Editing a minibinder against CbiX

The target is the cobalamin biosynthesis protein CbiX from Actinomycetes.

Target sequence: MPRPGGTALDDAVAVATATPVLVGGHESGGAERLRPLVEGKPGWRAVGPGRELVSAVATALAESDRPVCVIPMTLGRNPRLIADTARTLRWLSAPANSGRLALTDPFGGPEHLIGWLRGGTGRALAPTDEGTARPAEPAAVLLTAPAAGPFEDAELFRIARLVRQYRTHRWVEVAFESGDPSIAEGVERCRLLGARRVVLLPAAFGAALLVPGAEDGGPLLSGHAVAGVLRARVAAAVQRLHHGVDGIAAGLVAEHGHGFPHSHTSDNSQPAHHH

Starting binder: RIEEYLKEFLEFIKRDDKKYKKQEIEGLKEAGFDDEEIKELFKKDTFNLKEDLAYYIRYFYYFLKYVLKEEER

Folding the sequences together gives this model.
């Protein structure tokens, strides 16, 4: 069942009643790639985990009686960010701020990332106003991300296949900003496979790191799209707070115990945050 | 015997294809994609076993290397 209040106006009203704090991990360079998302938004903060998060939440609680909503800024490649954030918020919880501190659902999970990458490939490969200047030219999309742990990095190859599944027979390949293969190596692989165009699409927040021989496919999501998702996450958290649910307990048990990390196709399936 | 394992792998791929589709669509709507854009993203594809296997082989190989490295400890 979709959440009620799916209109942009209802979400905007809910967000106006809260103080959002975006907490970033490796998918955003901590707070670095998140800062543009909070520019021009009074009271909004972008921070890294740990001390920065503690300080931002404490300040936000002291400056206003509005609820503080903390958003784990992950695209599903950092479940530890969710759990670590939840532990920090539990530590900060006190009877005096009961009902004023909430953990939202994460910005995205694996299902969001896959879908948004499909959308990005469609946009990146669509004909331009110059028409379909090179519609027959073989193109590849190179998904780029900061390197993470072995499980998260391996997962991008599965994601690449899923992203290609409903598209054309074009190549979807994977490279890492500071890992193996590097972005330059990924571009070379695409050309060796037969691609005449290589378009970078980040599986991360912010812009792809450009290299010679590749086109900028744009960010995963536009600023407007990111704002829409943020409003949805905050609105849902505010609604849950009205019913006495702050999301912290659910965050503590976020799935991150993968024995054999990808043998369990159902490991993220339950919409357990439905209250 | 080989055919049995290949059949199991193909069934895994088919489940994987469907696992997130509903949630993918919901996330696309949250990000501002309209119904026409979403329908275009999910038009019927053409299955290619050789290319699909290549992705999953790399996925499993990378993970297997990690697991074997941990077992040496």
């Amino acid at each position: 069942m979709p959440r009620p209040g799916g209109t942009a106006l209802d979400d905007a009203v809910a967000v106006a009643t809260a103080t959002p704090v975006l907490v970033g991990g490796h998918e955003s360079g901590g707070a670095e790639r998140l800062r543009p998302l909070v520019e021009g938004k009074p009271g909004w903060r972008a921070v890294g985990p740990g001390r920065e998060l503690v300080s931002a939440v404490a300040t936000a609680l002291a400056e206003s009686d509005r609820p503080v909503c903390v958003i784990p800024m992950t695209l599903g490649r950092n479940p530890r960010l969710i759990a670590d954030t939840a532990r920090t918020l539990r530590w900060l919880s006190a009877p005096a701020n009961s009902g004023r501190l909430a953990l939202t659902d994460p910005f995205g999970g694996p299902e969001h990332l896959i879908g948004w990458l499909r959308g990005g490939t469609g946009r990146a490969l669509a004909p331009t106003d110059e028409g379909t200047a090179r519609p027959a030219e073989p193109a590849a999309v190179l998904l780029t991300a900061p390197a993470a742990g072995p499980f998260e990095d391996a997962e991008l190859f599965r994601i690449a296949r899923l992203v290609r599944q409903y598209r054309t027979h074009r190549w979807v390949e994977v490279a890492f900003e500071s890992g193996d293969p590097s972005i330059a190596e990924g571009v070379e692989r695409c050309r060796l496979l037969g691609a005449r165009r290589v378009v970078l699409l980040p599986a991360a927040f912010g812009a792809a790191l450009l290299v010679p021989g590749a086109e900028d496919g744009g960010p995963l999501l536009s600023g407007h799209a990111v704002a829409g998702v943020l409003r949805a996450r905050v609105a849902a958290a505010v609604q849950r707070l009205h019913h006495g649910v702050d999301g912290i307990a659910a965050g503590l048990v976020a799935e991150h115990g993968h024995g054999f990390p990808h043998s369990h196709t159902s490991d993220n399936s339950q919409p357990a945050h439905h209250h | 015997r080989i055919e049995e394992y290949l059949k199991e792998f193909l069934e895994f791929i088919k489940r994987d294809d469907k696992k997130y589709k509903k949630q993918e669509i919901e996330g696309l709507k949250e990000a501002g994609f309209d119904d026409e854009e979403i329908k275009e993203l999910f038009k019927k594809d053409t299955f290619n076993l050789k290319e699909d296997l290549a992705y999953y082989i790399r996925y499993f190989y990378y993970f297997l290397k990690y697991v074997l490295k941990e077992e040496e400890r």

Every structure and outcome here comes from computation, not from an assay.

1. Is D45P harmful or helpful to the complex? Helpful, by prediction, so it replaces the starting binder as the reference. In this binder loop, aspartate and proline both rest against target Y166. Proline may suit that ring better because it is uncharged and stiffens the loop. Farther off, binder Y56 picks up target R158, and binder Y62 hydrogen-bonds to the backbone of target D180.

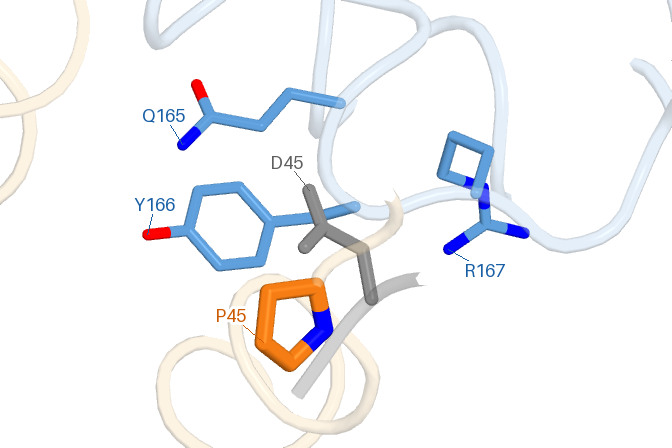
D45P beside target Q165, Y166 and R167, with the old side chain gray, the new one orange and target residues blue. In every panel, a dashed line is a polar contact in that particular model; the text follows the consensus of the predictions, so the two can differ.

2. Is Y59F likely to harm binding? No, it is predicted to be neutral, and the reference stands. The ring, on the binder's fourth helix, still lies against target A154 and E155, while trading R158 for F260. The hydroxyl seems dispensable here.

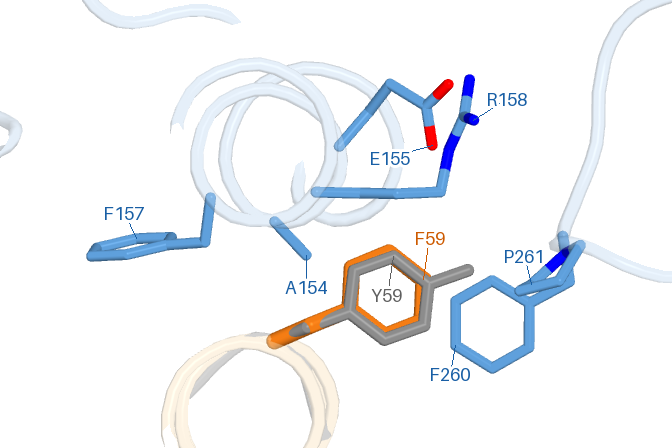
Y59F with target A154, E155, R158 and F260.

3. Is Y66Q worth synthesizing for tighter binding? No, it is expected to bind worse, so Y66 stays. Farther along the fourth helix, tyrosine touches target P150, whereas glutamine touches both P150 and F151. The contacts alone do not explain the decline, though a polar amide may be a poorer partner than a ring for this nonpolar patch.

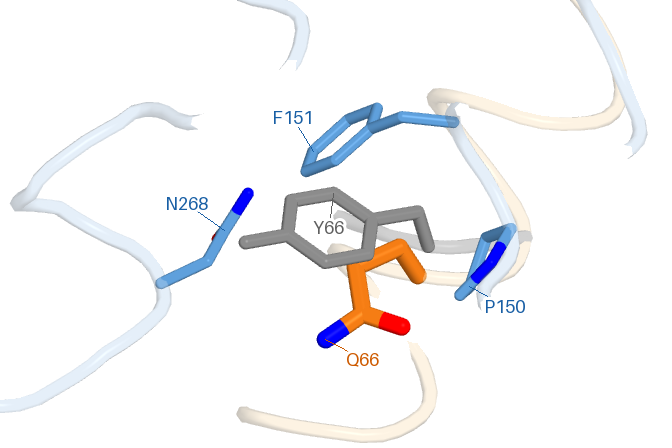
Y66Q with target P150 and F151.

4. Can you tell whether F42Y/Y62R hurts the interaction? It should help, the prediction says, and both edits enter the reference. On the third helix, Y42 keeps phenylalanine's packing against target R118 and Y166 and adds a hydrogen bond to R118. On the fourth, R62 retains contact with target A154 and F157 and the hydrogen bond to the D180 backbone, but gives up packing on D180 and P181. The new bond could matter, as could a positive charge near D180, but this design cannot separate the edits.

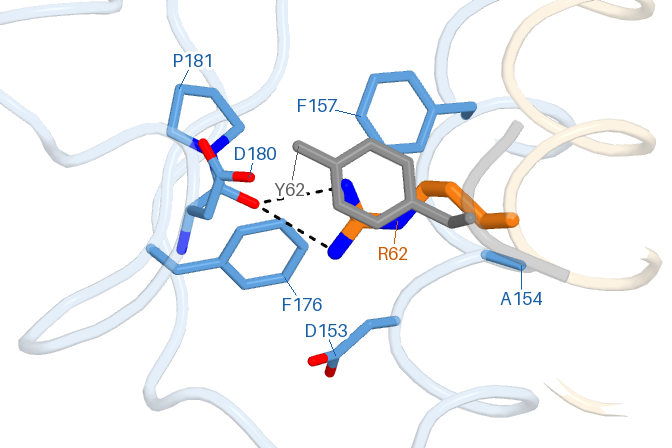
Y62R with target A154, F157, D180 and P181.

5. Suppose E24M/E71Q is introduced: what happens to binding? It is predicted to weaken, and neither edit is kept. On the second helix, methionine still meets target E111, I114 and G115, but can only lean on R118, with which glutamate forms a salt bridge. Near the binder's end, E71 grazes target H264 and Q71 finds no lasting partner. The missing salt bridge is a plausible cause, though binder D17 also loses its bridge to target R161, and neither edit is tried alone.

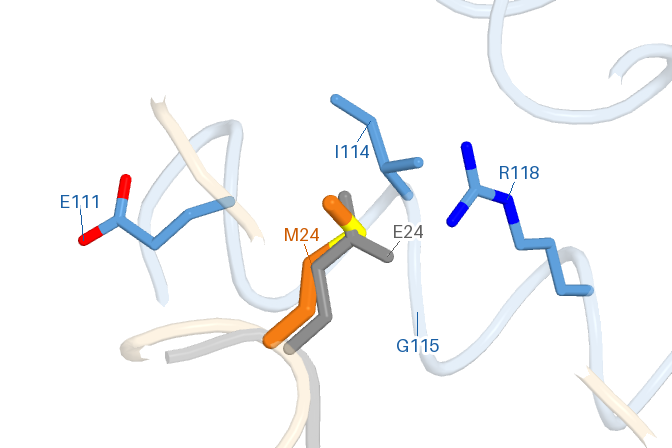
E24M with target E111, I114, G115 and R118.

6. Does F63A help or harm the complex? Neither; the computed result is roughly neutral, and F63 remains. This fourth-helix ring lies against target F151 and P261, while alanine touches F260 instead. Since a whole ring can go at little apparent cost, its packing seems to contribute less than its size suggests.

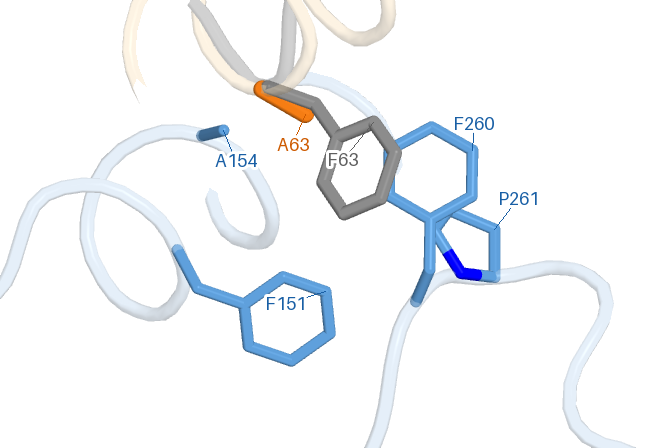
F63A with target F151, F260 and P261.

7. Is F12I likely to be harmful to binding? No, it is predicted to be beneficial, and it joins the reference. On the first helix, phenylalanine has no stable contact with the target, but isoleucine packs against target F260. The smaller, branched side chain may fit better beside that ring. Contacts shift elsewhere too, with binder K21 reaching target E111 and binder E30 reaching target V229, so the benefit need not be purely local.

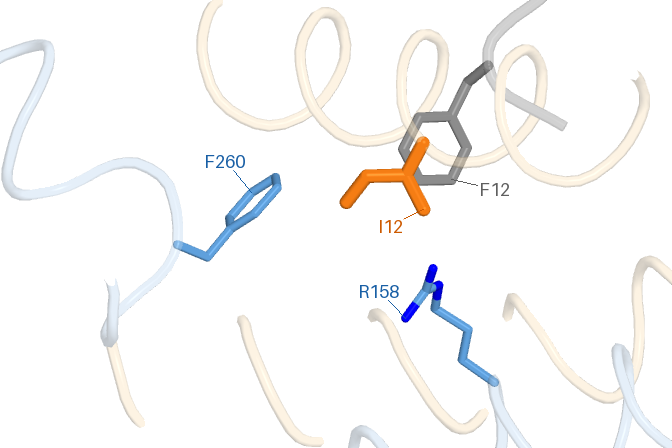
F12I with target R158 and F260, the old binder laid onto the new pose.

8. Would K44Y be worth making for a tighter binder? Probably not; predicted binding looks unchanged, so K44 stays. Lysine in this binder loop only brushes target Q165 and Y166, and tyrosine does little more, brushing R167 as well. A ring presumably has little to offer from so far out.

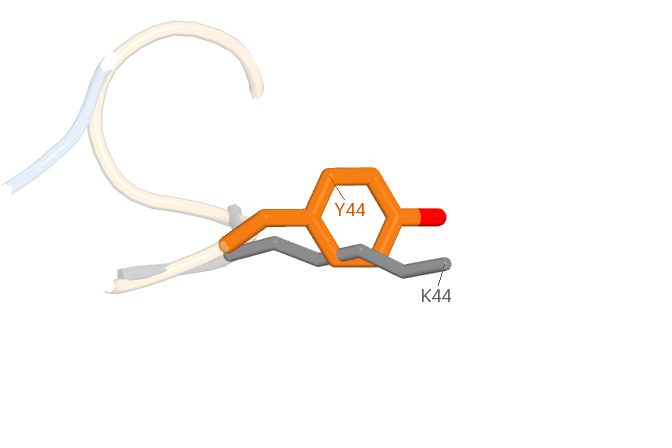
K44Y, with no target residue close enough to be drawn.

9. Could you say whether Y55I hurts the interaction? Yes, it is predicted to, and the reference keeps Y55. From the fourth helix, tyrosine packs against target A160, R161, R164 and V172 and hydrogen-bonds to the backbone of V172, in a strand. Isoleucine reaches only F157 and R161, and binder E51 loses its salt bridge to target R164. The site seems to call for a long, flat side chain with a polar tip.

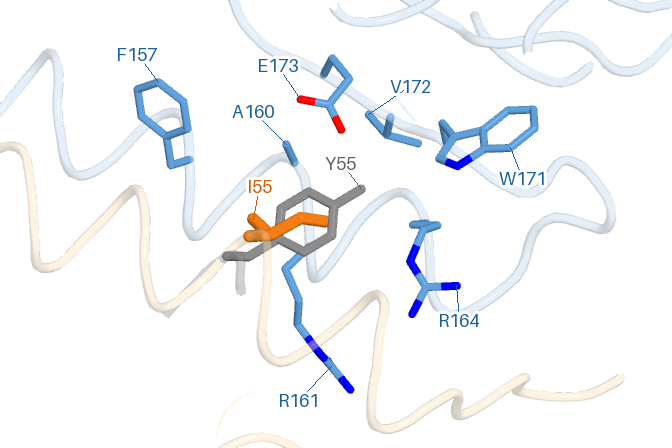
Y55I with target F157, A160, R161, R164 and V172.

10. Suppose the binder carries G27A: how does binding respond? Little change is predicted, and the reference stands. Alanine, on the second helix, preserves glycine's backbone hydrogen bond to target W116 and adds packing against H112 and W116. Its neighbor, binder L28, loses contact with W116, and binder E30 loses a backbone hydrogen bond to target V229, so gains and losses may cancel.

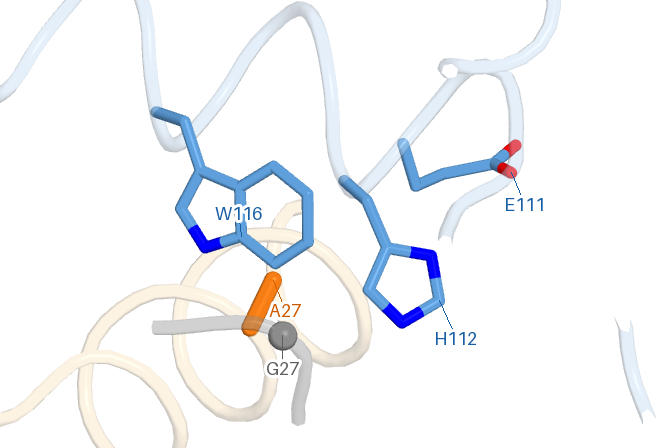
G27A with target E111, H112 and W116.

11. Is D17F/G27A harmful or helpful to the complex? The prediction is helpful, and both edits are carried forward. On the first helix, F17 replaces a salt bridge to target R161 with packing against that arginine, a familiar role for an aromatic ring. A27 again meets target H112 and W116. Binder K18 and Y20 gain backbone hydrogen bonds to target Q165 and Y166, and binder Y5 reaches target F260. Because G27A alone is neutral on the same reference, the gain probably comes from D17F, by itself or in concert with the alanine.

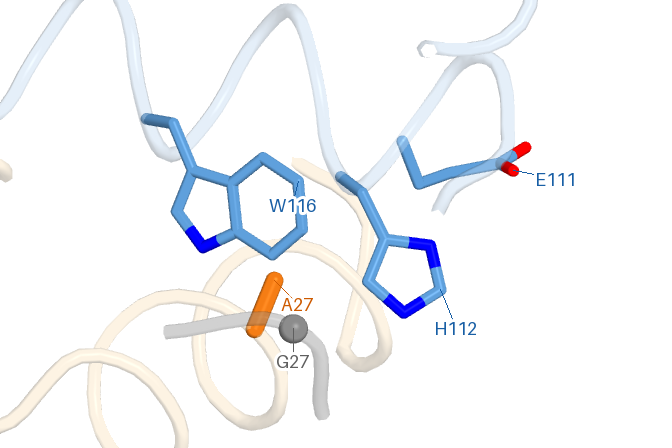
G27A with target E111, H112 and W116, in the D17F/G27A design.

12. Is Y59T likely to harm binding? Yes, harm is predicted, and the edit is dropped. Threonine keeps contact with target A154 and hydrogen-bonds to the R158 backbone, but loses tyrosine's packing against E155 and R158. Binder Y5 and E8 also let go of target F260. Given that phenylalanine is tolerated here, the ring's bulk appears to matter more than a hydroxyl.

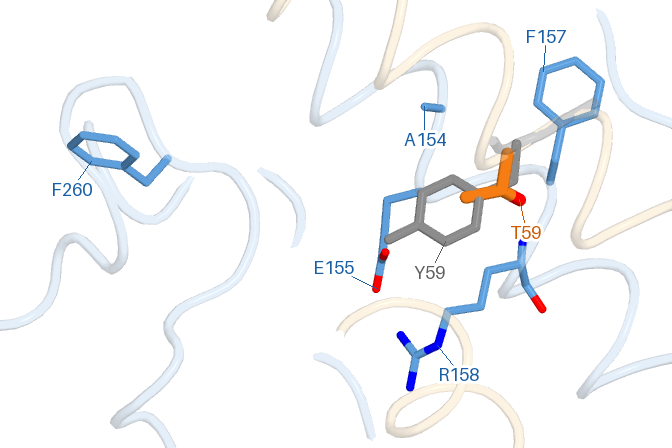
Y59T with target A154, E155, R158 and F260.

13. Is Y56F worth synthesizing if tighter binding is the goal? No, it is expected to bind far worse, so Y56 stays. This fourth-helix tyrosine lies against target R158 and R161, whereas phenylalanine holds no consistent contact. Binder Y5, E8 and F9 all lose target F260 as well. Only a hydroxyl is removed, and it may help seat the ring among the arginines, but the model shows no hydrogen bond from it to the target, so the size of the drop is not fully explained.

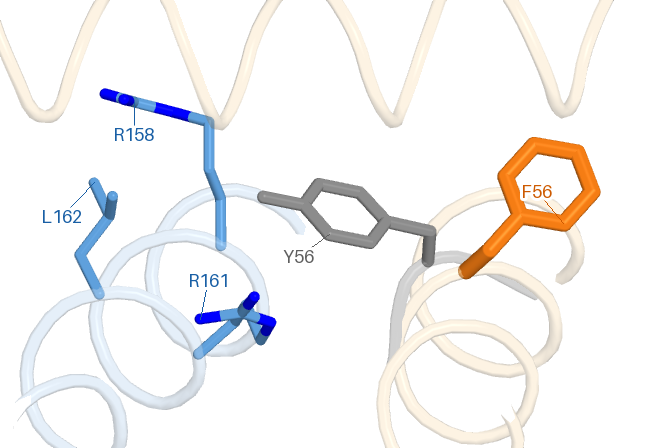
Y56F with target R158, R161 and L162.

14. Can you tell whether I12L/K19Y hurts the interaction? It likely does, according to the prediction, and both edits are left behind. Leucine touches target R158 and F260, just as isoleucine does in the reference. In the loop after the first helix, K19 skims target Q165 and Y166, while Y19 settles against L162. The flanking binder residues K18 and Y20 lose their backbone hydrogen bonds to target Q165 and Y166. A displaced loop could account for the result, but either edit might be responsible.

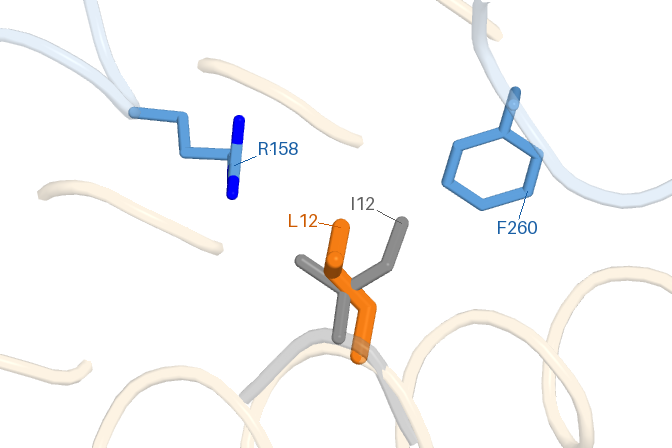
I12L with target R158 and F260.

15. Suppose E37L/P45V is introduced: what becomes of binding? It is expected to weaken, so the reference is unchanged. On the third helix, E37 forms a salt bridge with target R123, and leucine makes no lasting contact in its place. Valine meets target Y166 as proline does, but binder Y20 loses its hold on that residue. The lost charge pair, a looser loop or both could be at work.

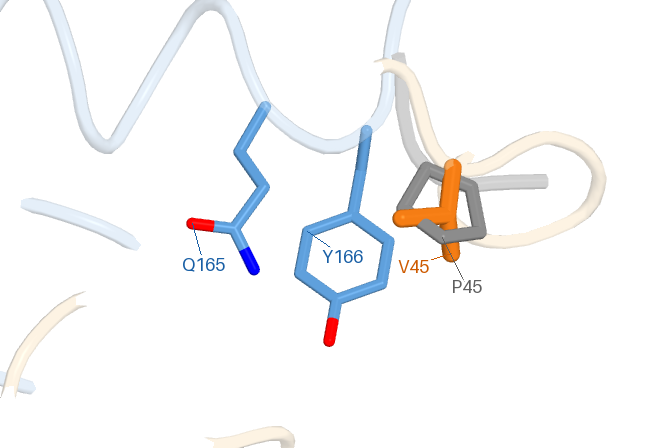
P45V with target Q165 and Y166.

16. Is Y42R harmful or helpful to the complex? Very harmful, by prediction, and Y42 is retained. Tyrosine packs against target R118 and Y166 and hydrogen-bonds to R118, while arginine has no settled contact at all. Binder D16, K18 and Y20 also lose backbone hydrogen bonds to the target. Both phenylalanine and tyrosine pack here, so losing the ring probably matters, perhaps along with putting a positive charge near R118.

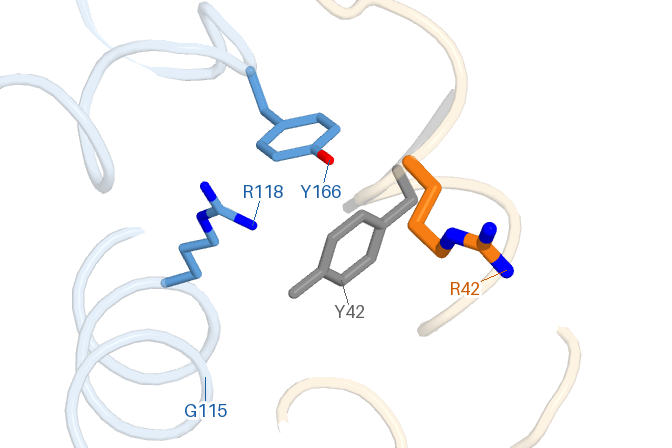
Y42R with target G115, R118 and Y166.

The best design overall comes from design 11 and carries F12I/D17F/G27A/F42Y/D45P/Y62R. It is predicted to bind far better than the start, with a confidently modelled interface.

Final binder: RIEEYLKEFLEIIKRDFKKYKKQEIEALKEAGFDDEEIKELYKKPTFNLKEDLAYYIRYFYRFLKYVLKEEER

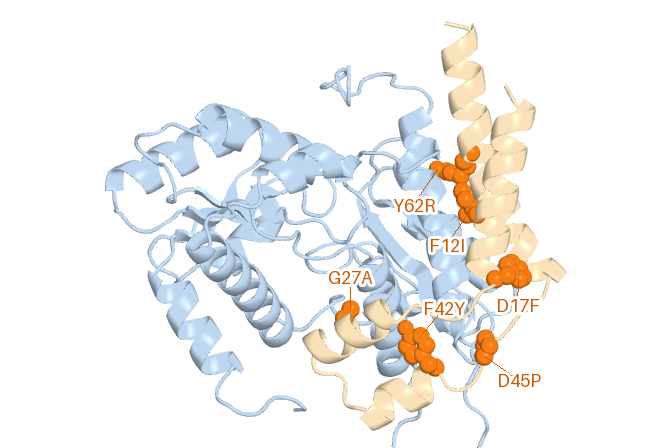
The whole final complex, with the target pale blue, the binder pale orange and the side chains that differ from the start as orange spheres.

So what does this target want from a binder? The predictions favor aromatic rings against its arginine-rich surface: tyrosine at binder 55 reaching target V172, tyrosine at 56 against R158 and R161, and a ring at 42 against R118 and Y166. They also favor tyrosine or phenylalanine at 59, tyrosine at 66 by target P150, and probably phenylalanine at 17 on target R161. Isoleucine suits binder 12 beside target F260, and proline suits 45 beside target Y166.

Acidic residues at binder 24 and 37, paired with target R118 and R123, look worth keeping, although each is changed only alongside another edit. Arginine at 62 is likewise supported only as part of a pair. Positions 27, 44 and 63 tolerate the substitutions tried. Above all, the predictions argue against arginine at 42 and against removing the hydroxyl at 56, and they also disfavor giving up the rings at 55, 59 and 66.